# A nanobody against the helix-and-loop face of a transcriptional regulator

This site on the target, a transcriptional regulator, mixes oily and charged chemistry in a small area. Its helices expose alanine, leucine and isoleucine next to arginine and glutamate, with a polar loop in between. A binder has to cover the nonpolar surface without leaving buried charges or backbone groups unpaired.

Target sequence: MPEAPPPAPTGDELLKVLSALGNPHRMRIVAALMESRNYVSALARLIGMGRPLLHMHLQRLEAAGLVAGTLEVAEDGKTVKYFDVTPFFYELTPRVVAQAAATITDTTETDRTAGRSAKEEAK

Starting nanobody sequence: QLQLVESGGGLVQAGGSLRLSCTASGSTGSMGWFRQGPGKEREFVAVILWKSGVTYYVDSVKGRFTISRDNAKNTLYLQMNSLKSEDTAVYYCAAIGIRNPRDFAYWGKGTRVTVSS

The predicted pose of the binder on its target:
């Protein structure tokens, strides 16, 4: 008895997710957070990555909705941002990709019709 | 007290291979290898994640070193192939505790690897 597939993503959502996951570091960061939620300095030590690079990757993952940060008070009284994976799920098939493509909100059309500089504030 | 005991270090010619072992006295979380070369700071070499088995390596050893773990024996391995003189170091086994999985809290005393040219 197969389970029903999840709702198809929009094209903009799919593009953002695929861009965020299209990097071996970010895929491995997701795997590390699957072991346990963590904060940046500890995660950096776990996977042997420098903090600035790890921050950048976590920001890309968070912007795509693949991880989420939560502020908590540590034992020493300082606020710490913990990252954890979200319960994301994407089924990728040619049909899903084709349907998603039809929903892309292409900012190139907006740039062309409005003049480049005047409309960039809305983005 | 969780104890980590490394073995398998020694003298090997450049281009050769060596396999390090690290036996833990009890259950651990993720485990890894670090190394400290002469006059250098200790550096990350590799980690294996305990739930998924996903591995991560420092760039300088990718394709040459393989980390693995035998949970039944509580033993971590590092297979080192195509060794270079730059790999000469004391190699340390490290482990994350189960209850506080954020930092490598447990360390072995190290095993020396010398790669001669």
């Amino acid at each position: 008895m197969p389970e029903a597939p999840p709702p198809a993503p929009t094209g903009d959502e799919l593009l953002k997710v695929l861009s965020a996951l299209g990097n071996p570091h970010r895929m491995r960061i997701v795997a590390a957070l699957m072991e346990s939620r963590n904060y940046v300095s500890a995660l950096a030590r776990l996977i042997g990555m420098g903090r600035p690079l790890l921050h950048m990757h976590l920001q890309r993952l968070e912007a795509a909705g693949l991880v989420a940060g939560t502020l908590e008070v540590a034992e020493d009284g300082k606020t710490v941002k913990y990252f954890d994976v979200t319960p994301f799920f994407y089924e990728l098939t040619p049909r899903v990709v084709a349907q998603a493509a039809a929903t892309i909100t292409d900012t190139t059309e907006t740039d062309r019709t409005a003049g480049r500089s005047a409309k960039e504030e809305a983005k | 007290q969780l104890q980590l005991v490394e073995s398998g270090g020694g003298l090997v010619q450049a281009g050769g291979s060596l396999r390090l072992s690290c036996t833990a006295s009890g259950s651990t979380g993720s485990m890894g290898w670090f190394r400290q070369g002469p006059g250098k700071e200790r550096e990350f070499v590799a980690v294996i994640l305990w739930k998924s088995g996903v591995t991560y390596y420092v760039d300088s050893v990718k394709g040459r070193f393989t980390i693995s773990r035998d949970n039944a024996k509580n033993t971590l391995y590092l297979q080192m192939n195509s060794l270079k003189s730059e790999d000469t170091a004391v190699y340390y086994c490290a482990a994350i505790g189960i209850r506080n999985p954020r930092d490598f809290a447990y360390w072995g005393k190290g095993t020396r690897v010398t790669v001669s040219s």

Nothing here has been assayed: all structures and effects on binding are a model's predictions. Each design is compared with the template, the best design up to that point. Residues are numbered sequentially along each chain, without an antibody numbering scheme.

## CDR2 and CDR3 side chains

The first design, V54I, lengthens the binder's Val54, a CDR2 residue that rests against target Ala31. Predicted binding is about the same, and the starting design remains the template. Ile54 only grazes Ala31, so the extra carbon seems to find nothing useful to cover.

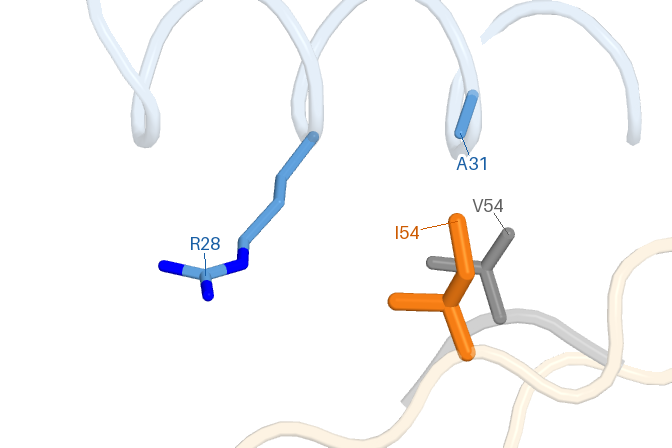
V54I beside target Arg28 and Ala31, with the old side chain in gray, the new one in orange and target residues in blue. These views use one predicted model apiece and draw its polar contacts as dashes; the description keeps to bonds found in a majority of the models.

K51Y puts an aromatic ring in place of binder Lys51, which lies against target Glu35 and shares backbone-mediated hydrogen bonds with it. The mutation is expected to hurt and is not kept. The model gives no reliable pose, but a stiff, neutral ring is plausibly a poor substitute for a flexible, positive chain beside a glutamate.

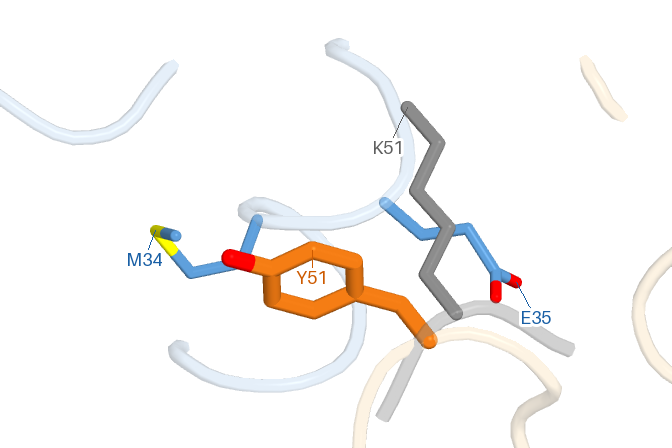
K51Y with target Met34 and Glu35.

In CDR3, binder Arg102 lies across Asn38 and Tyr39 of the target's loop and Tyr82 of its strand. Shortening it with R102N is expected to hurt badly, so arginine stays. The new contacts are uncertain, though asparagine probably lacks the reach and the broad cationic end that suit these aromatic neighbors.

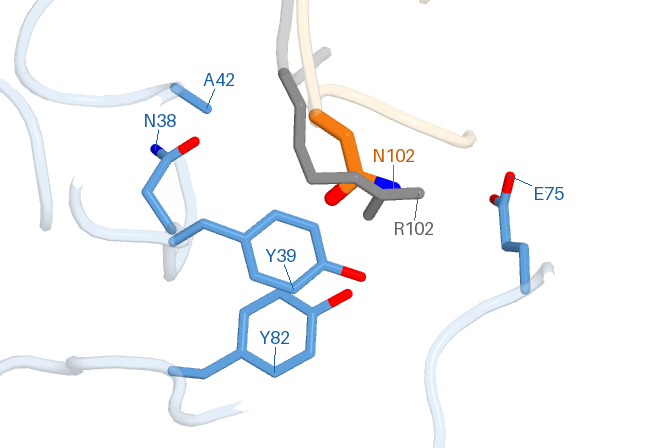
R102N among target Asn38, Tyr39, Ala42, Glu75 and Tyr82.

F104Y adds a hydroxyl to binder Phe104, whose ring sits on target Leu46. This is expected to help, and the design becomes the template. Tyr104 keeps the packing and adds a hydrogen bond to the backbone of Leu46. The likely benefit is that one residue now serves both the oily side chain and the polar main chain of that leucine.

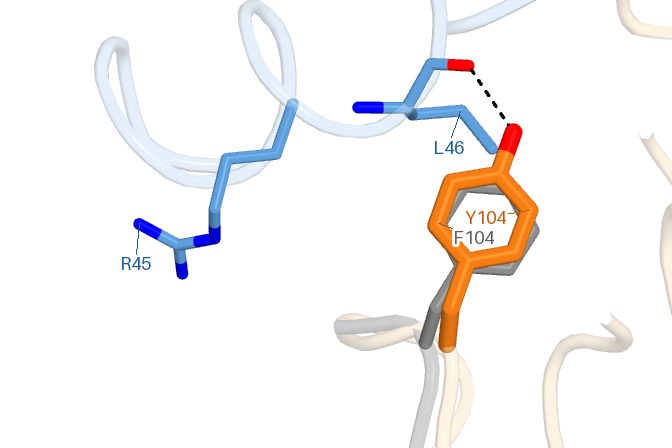
F104Y next to target Arg45 and Leu46.

## Around target Ala31, Glu35 and Leu46

Binder Ser30, in CDR1, makes only glancing contact with target Glu35 and Leu46, and S30I makes it larger and nonpolar. The change is expected to hurt, so the template keeps serine. No dependable pose emerges; isoleucine may crowd the spot or be an unwelcome neighbor for the glutamate's charge.

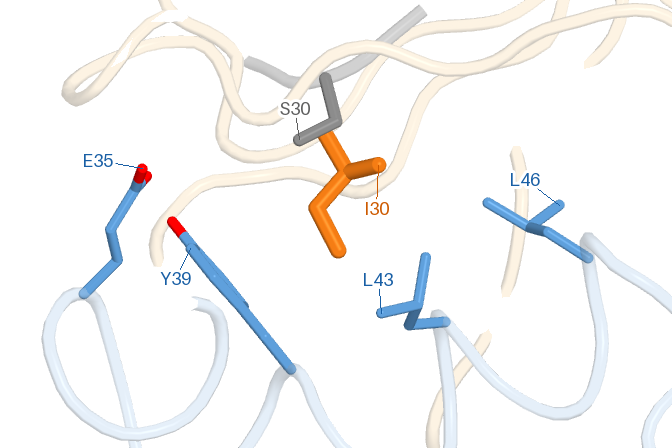
S30I with target Glu35, Tyr39, Leu43 and Leu46.

V54Y returns to binder Val54, which in the current template touches both Arg28 and Ala31 of the target. Tyrosine is expected to hurt a great deal and is dropped. The model cannot place this design with confidence. Since isoleucine is tolerated, the position probably has room for a modest aliphatic group but too little for a ring.

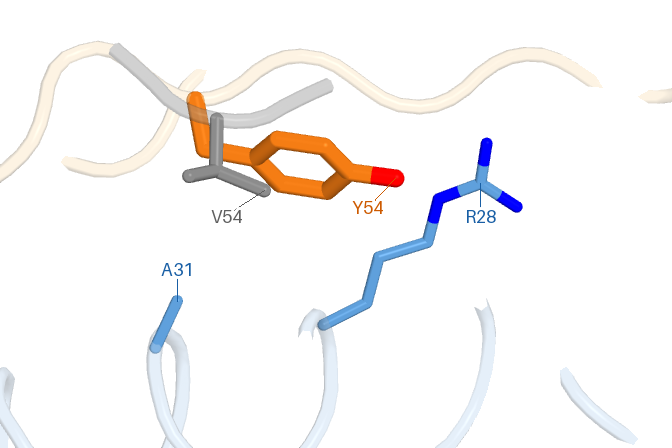
V54Y facing target Arg28 and Ala31.

K51R exchanges one positive side chain for another at binder Lys51, which leans on target Glu35 and bonds to it through its own backbone. The expected effect is neutral, and lysine stays. Arg51 preserves both contacts and adds a hydrogen bond to the backbone of target Met34. Elsewhere, binder Arg102 gains a backbone hydrogen bond to target Asn38 but leaves target Tyr39, and binder Tyr56 loses its bond to the backbone of target Arg28. These gains and losses may simply cancel.

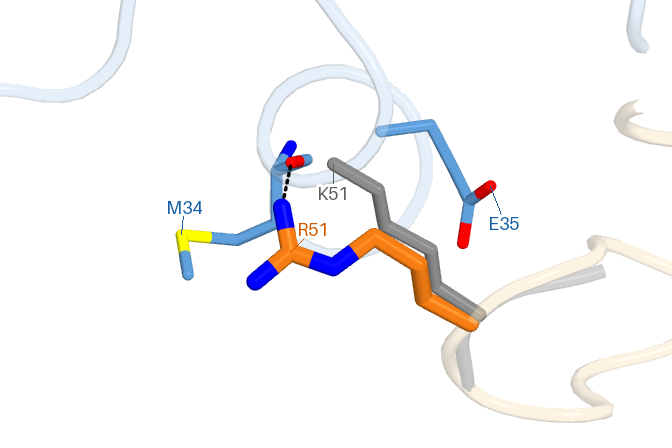
K51R alongside target Met34 and Glu35.

Binder Tyr104 covers target Leu46 and hydrogen-bonds to its backbone. Y104R, which trades the ring for a charged chain, is expected to hurt severely and is set aside. Its pose is unresolved. Arginine can donate hydrogen bonds too, but it probably covers the leucine less well and brings positive charge close to target Arg45.

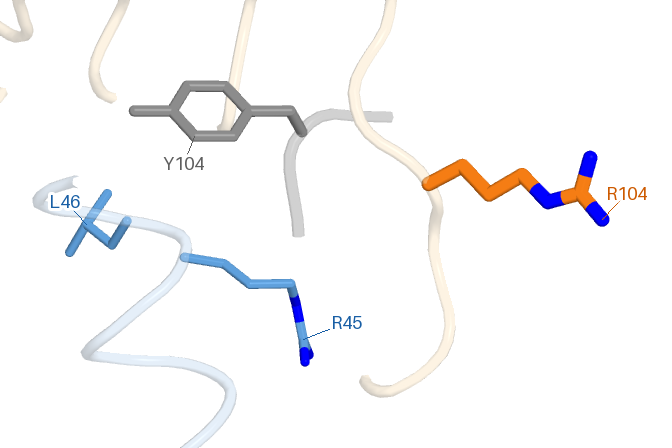
Y104R laid onto the template's pose, with target Arg45 and Leu46.

L49I moves the branch point of binder Leu49, which nestles among target Ala31, Ala32, Glu35 and Leu46. Although the two residues are isomers, the swap is expected to hurt greatly, and leucine is retained. With no trustworthy pose to inspect, shape is the likely cause: branching next to the backbone may spoil the fit between the target's helices.

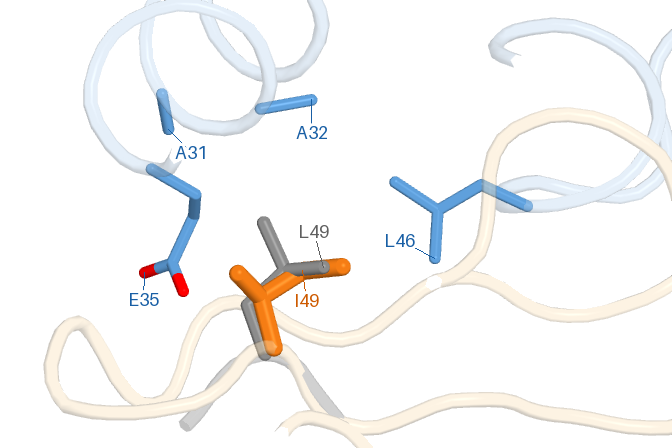
L49I overlaid on the template's pose, among target Ala31, Ala32, Glu35 and Leu46.

Just before CDR2, binder Val47 brushes target Leu46 and Ile47. V47Y introduces a much larger side chain here. It is expected to hurt substantially and is not carried forward. The model settles on no clear arrangement, perhaps because the space beside the valine is too small for tyrosine. A light contact need not mean there is room to grow.

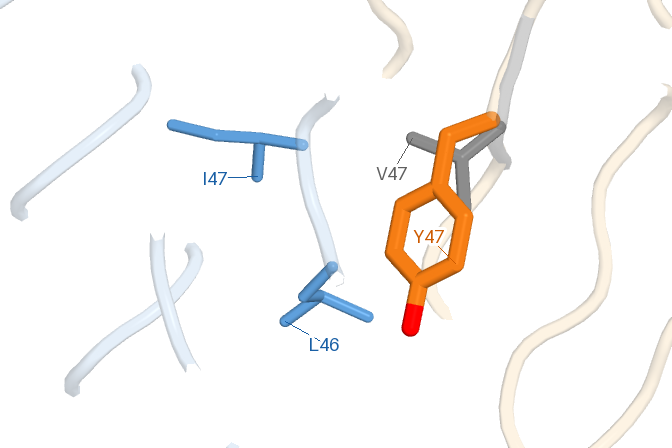
V47Y placed on the template's pose, near target Leu46 and Ile47.

## Polar positions in the binding loops

N100D puts a negative charge on binder Asn100, a CDR3 residue with no persistent target contact. The mutation is expected to hurt sharply, leaving the template as it is. No reliable pose results, and the contacts do not explain the loss. An effect on the loop's own shape is one possibility.

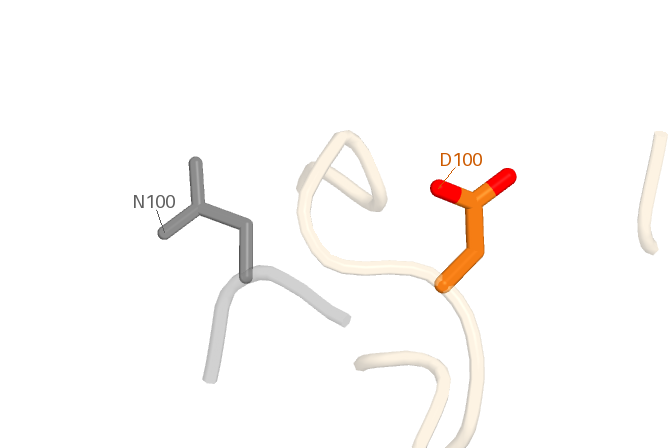
N100D laid onto the template's pose, with no target residue close enough to draw.

Binder Asp103 forms a salt bridge with target Arg45, and D103E lengthens it by one carbon. Little change in binding is expected, so aspartate stays. Glu103 holds no steady contact with the target, while new hydrogen bonds link binder Ser30 to target Glu35 and binder Lys51 to the backbone of target Met34. These bonds, or the retained negative charge, may make up for the missing bridge.

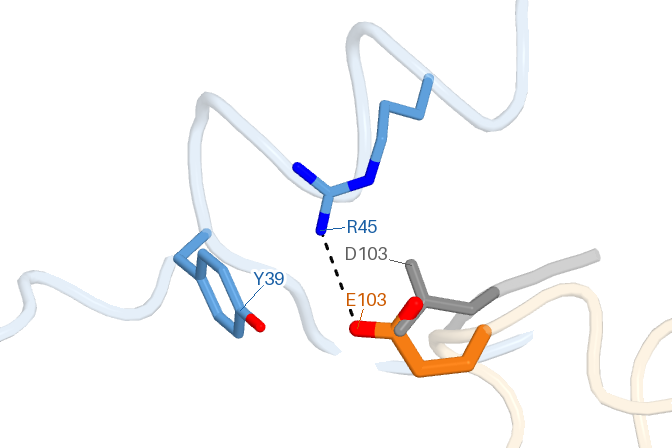
D103E with target Tyr39 and Arg45.

D103Q replaces the same aspartate, the partner of target Arg45, with a neutral amide. This design is not kept, as the mutation is expected to hurt. Its contacts cannot be assigned with confidence. Glutamine is about the size of the tolerated glutamate, which points to lost charge as the cause.

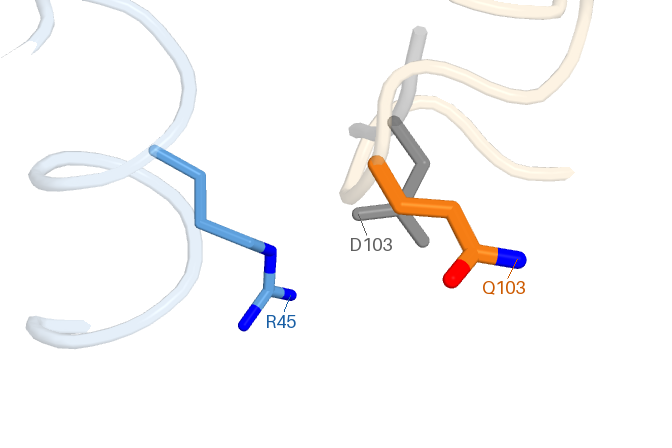
D103Q beside target Arg45.

K51N gives the binder a short, neutral side chain where Lys51 runs along target Glu35 and bonds to it through the backbone. Asparagine is expected to hurt heavily, and lysine again stays. There is no convincing pose, but the series is informative: arginine can stand in for lysine, whereas tyrosine and asparagine cannot. Both length and positive charge probably matter beside this glutamate.

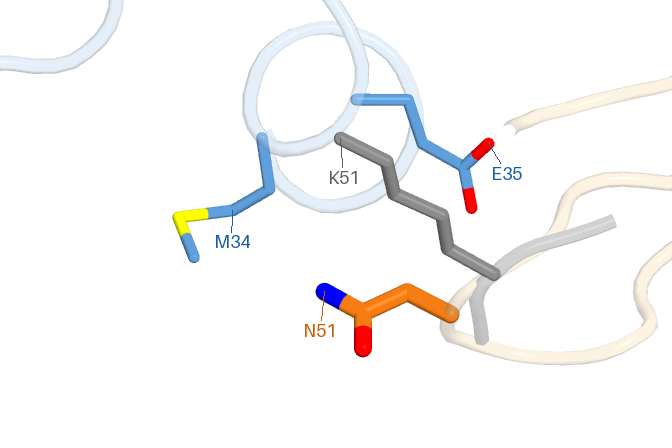
K51N near target Met34 and Glu35.

## Packing against the target's helices

Y56W enlarges the ring of binder Tyr56, just after CDR2. The tyrosine contacts target Arg28 and Ile47 and hydrogen-bonds to the backbone of target Arg28 and Ile29. The mutation is expected to help, and it joins F104Y in the template.

Trp56 lies against target Arg28, Leu46 and Ile47 and bonds to the backbone of Leu46. The pose shifts, bringing binder Phe34 onto target Arg45 and binder Ile96 onto target Ala42, and placing binder Lys62 near the like charge of target Arg28. Binder Phe44 parts from target Ile47, and binder Val54 from target Arg28 and Ala31. The broader ring may span the helices better, though with so much movement no single contact can be credited.

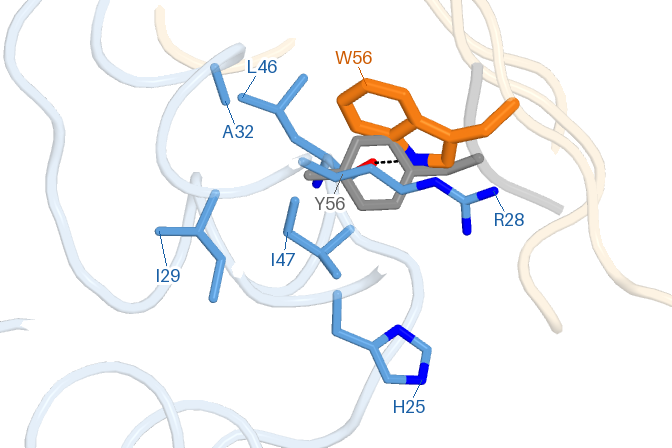
Y56W among target His25, Arg28, Ile29, Ala32, Leu46 and Ile47.

I96A trims binder Ile96, near the start of CDR3, which now touches target Ala42, Arg45 and Leu46. The smaller residue is expected to help, making this design the template. Ala96 has no lasting target contact, and the pose moves again. Binder Phe44 regains target Ile47, and binder Val54 regains target Arg28 and Ala31. In exchange, binder Phe34 leaves target Arg45, binder Val47 leaves target Leu46, and binder Lys51 loses a bond to the backbone of target Glu35. Removing bulk plausibly lets the rest of the binding surface seat better.

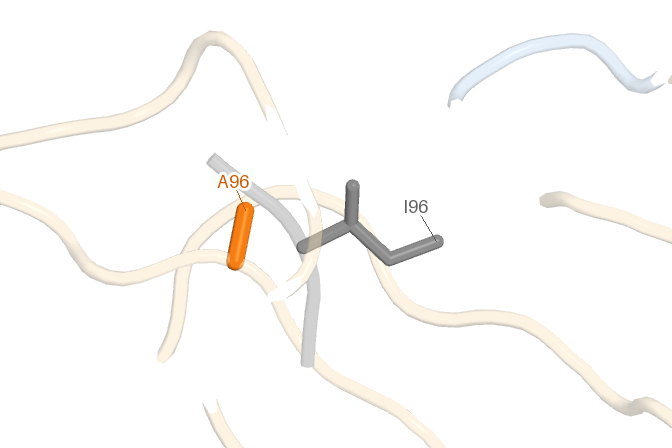
I96A with the old binder laid onto the new pose and no target residue close enough to draw.

Y104F removes the hydroxyl from binder Tyr104, which in this template rests on target Arg45 and Leu46 and bonds to the latter's backbone. The reversal is expected to hurt strongly, so tyrosine remains. Phe104 keeps only the packing against Leu46. Binder Lys51 and Trp56 gain bonds to the backbones of target Glu35 and Ile47 respectively, while binder Val54 loses target Arg28. Tyrosine outranks phenylalanine in both backgrounds, which suggests that its hydrogen bond matters.

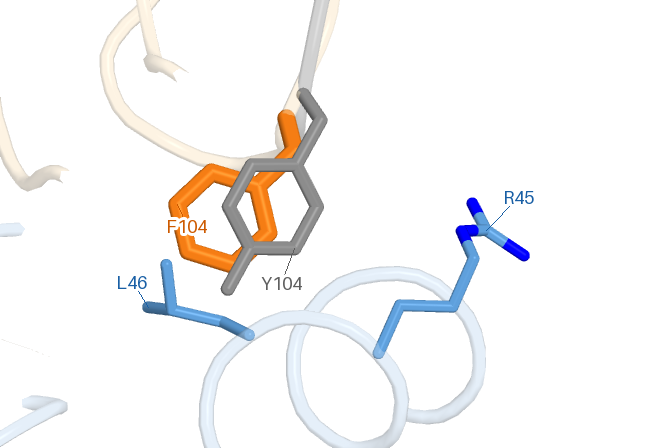
Y104F against target Arg45 and Leu46.

## The whole interface

The best design of the series carries Y56W, I96A and F104Y. It is predicted to bind far better than the starting nanobody, with moderate confidence in the modelled interface.

Final sequence: QLQLVESGGGLVQAGGSLRLSCTASGSTGSMGWFRQGPGKEREFVAVILWKSGVTWYVDSVKGRFTISRDNAKNTLYLQMNSLKSEDTAVYYCAAAGIRNPRDYAYWGKGTRVTVSS

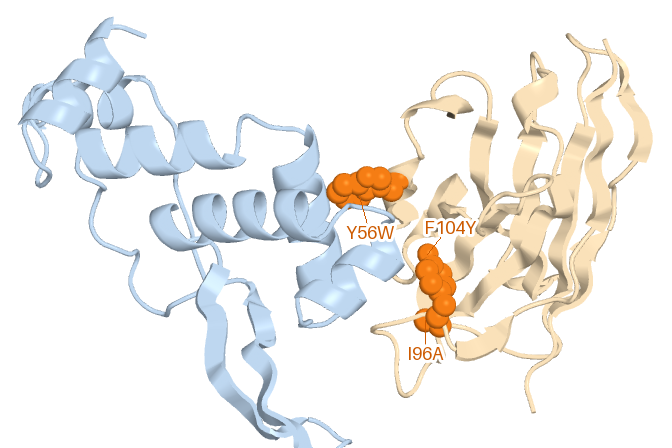
The final complex, with the target in pale blue, the binder in pale orange and side chains that differ from the start as orange spheres.

The predictions favor a binder that covers the target's helices with closely fitted nonpolar groups and also pairs with their exposed backbone. Tryptophan suits binder position 56, where it ends up against target His25, Arg28, Ile29 and Ile47. Tyrosine suits position 104, offering a ring for target Arg45 and Leu46 and a hydroxyl for the Leu46 backbone. Position 49 calls for leucine over target Ala31, Ala32 and Glu35, and position 54 for valine or isoleucine. Binder Phe44, not varied here, covers target Ile47 and Gly48. With Trp56 present, alanine is preferred to isoleucine at position 96.

Around this core, the predictions favor matched polar groups. The backbone of binder Trp50, Lys51 and Ser52 holds target Glu35, with a long, positive side chain preferred at position 51. Binder Arg102 reaches target Asn38, Tyr82 and the backbone of Arg37, despite that residue's like charge, and an acidic residue at binder position 103 complements target Arg45.

The binder changes predicted to be worth avoiding are added bulk at positions 30 and 47, a ring at 54, beta-branching at 49, loss of charge at 51, 102 or 103, aspartate at 100, and loss of either the ring or the hydroxyl at 104.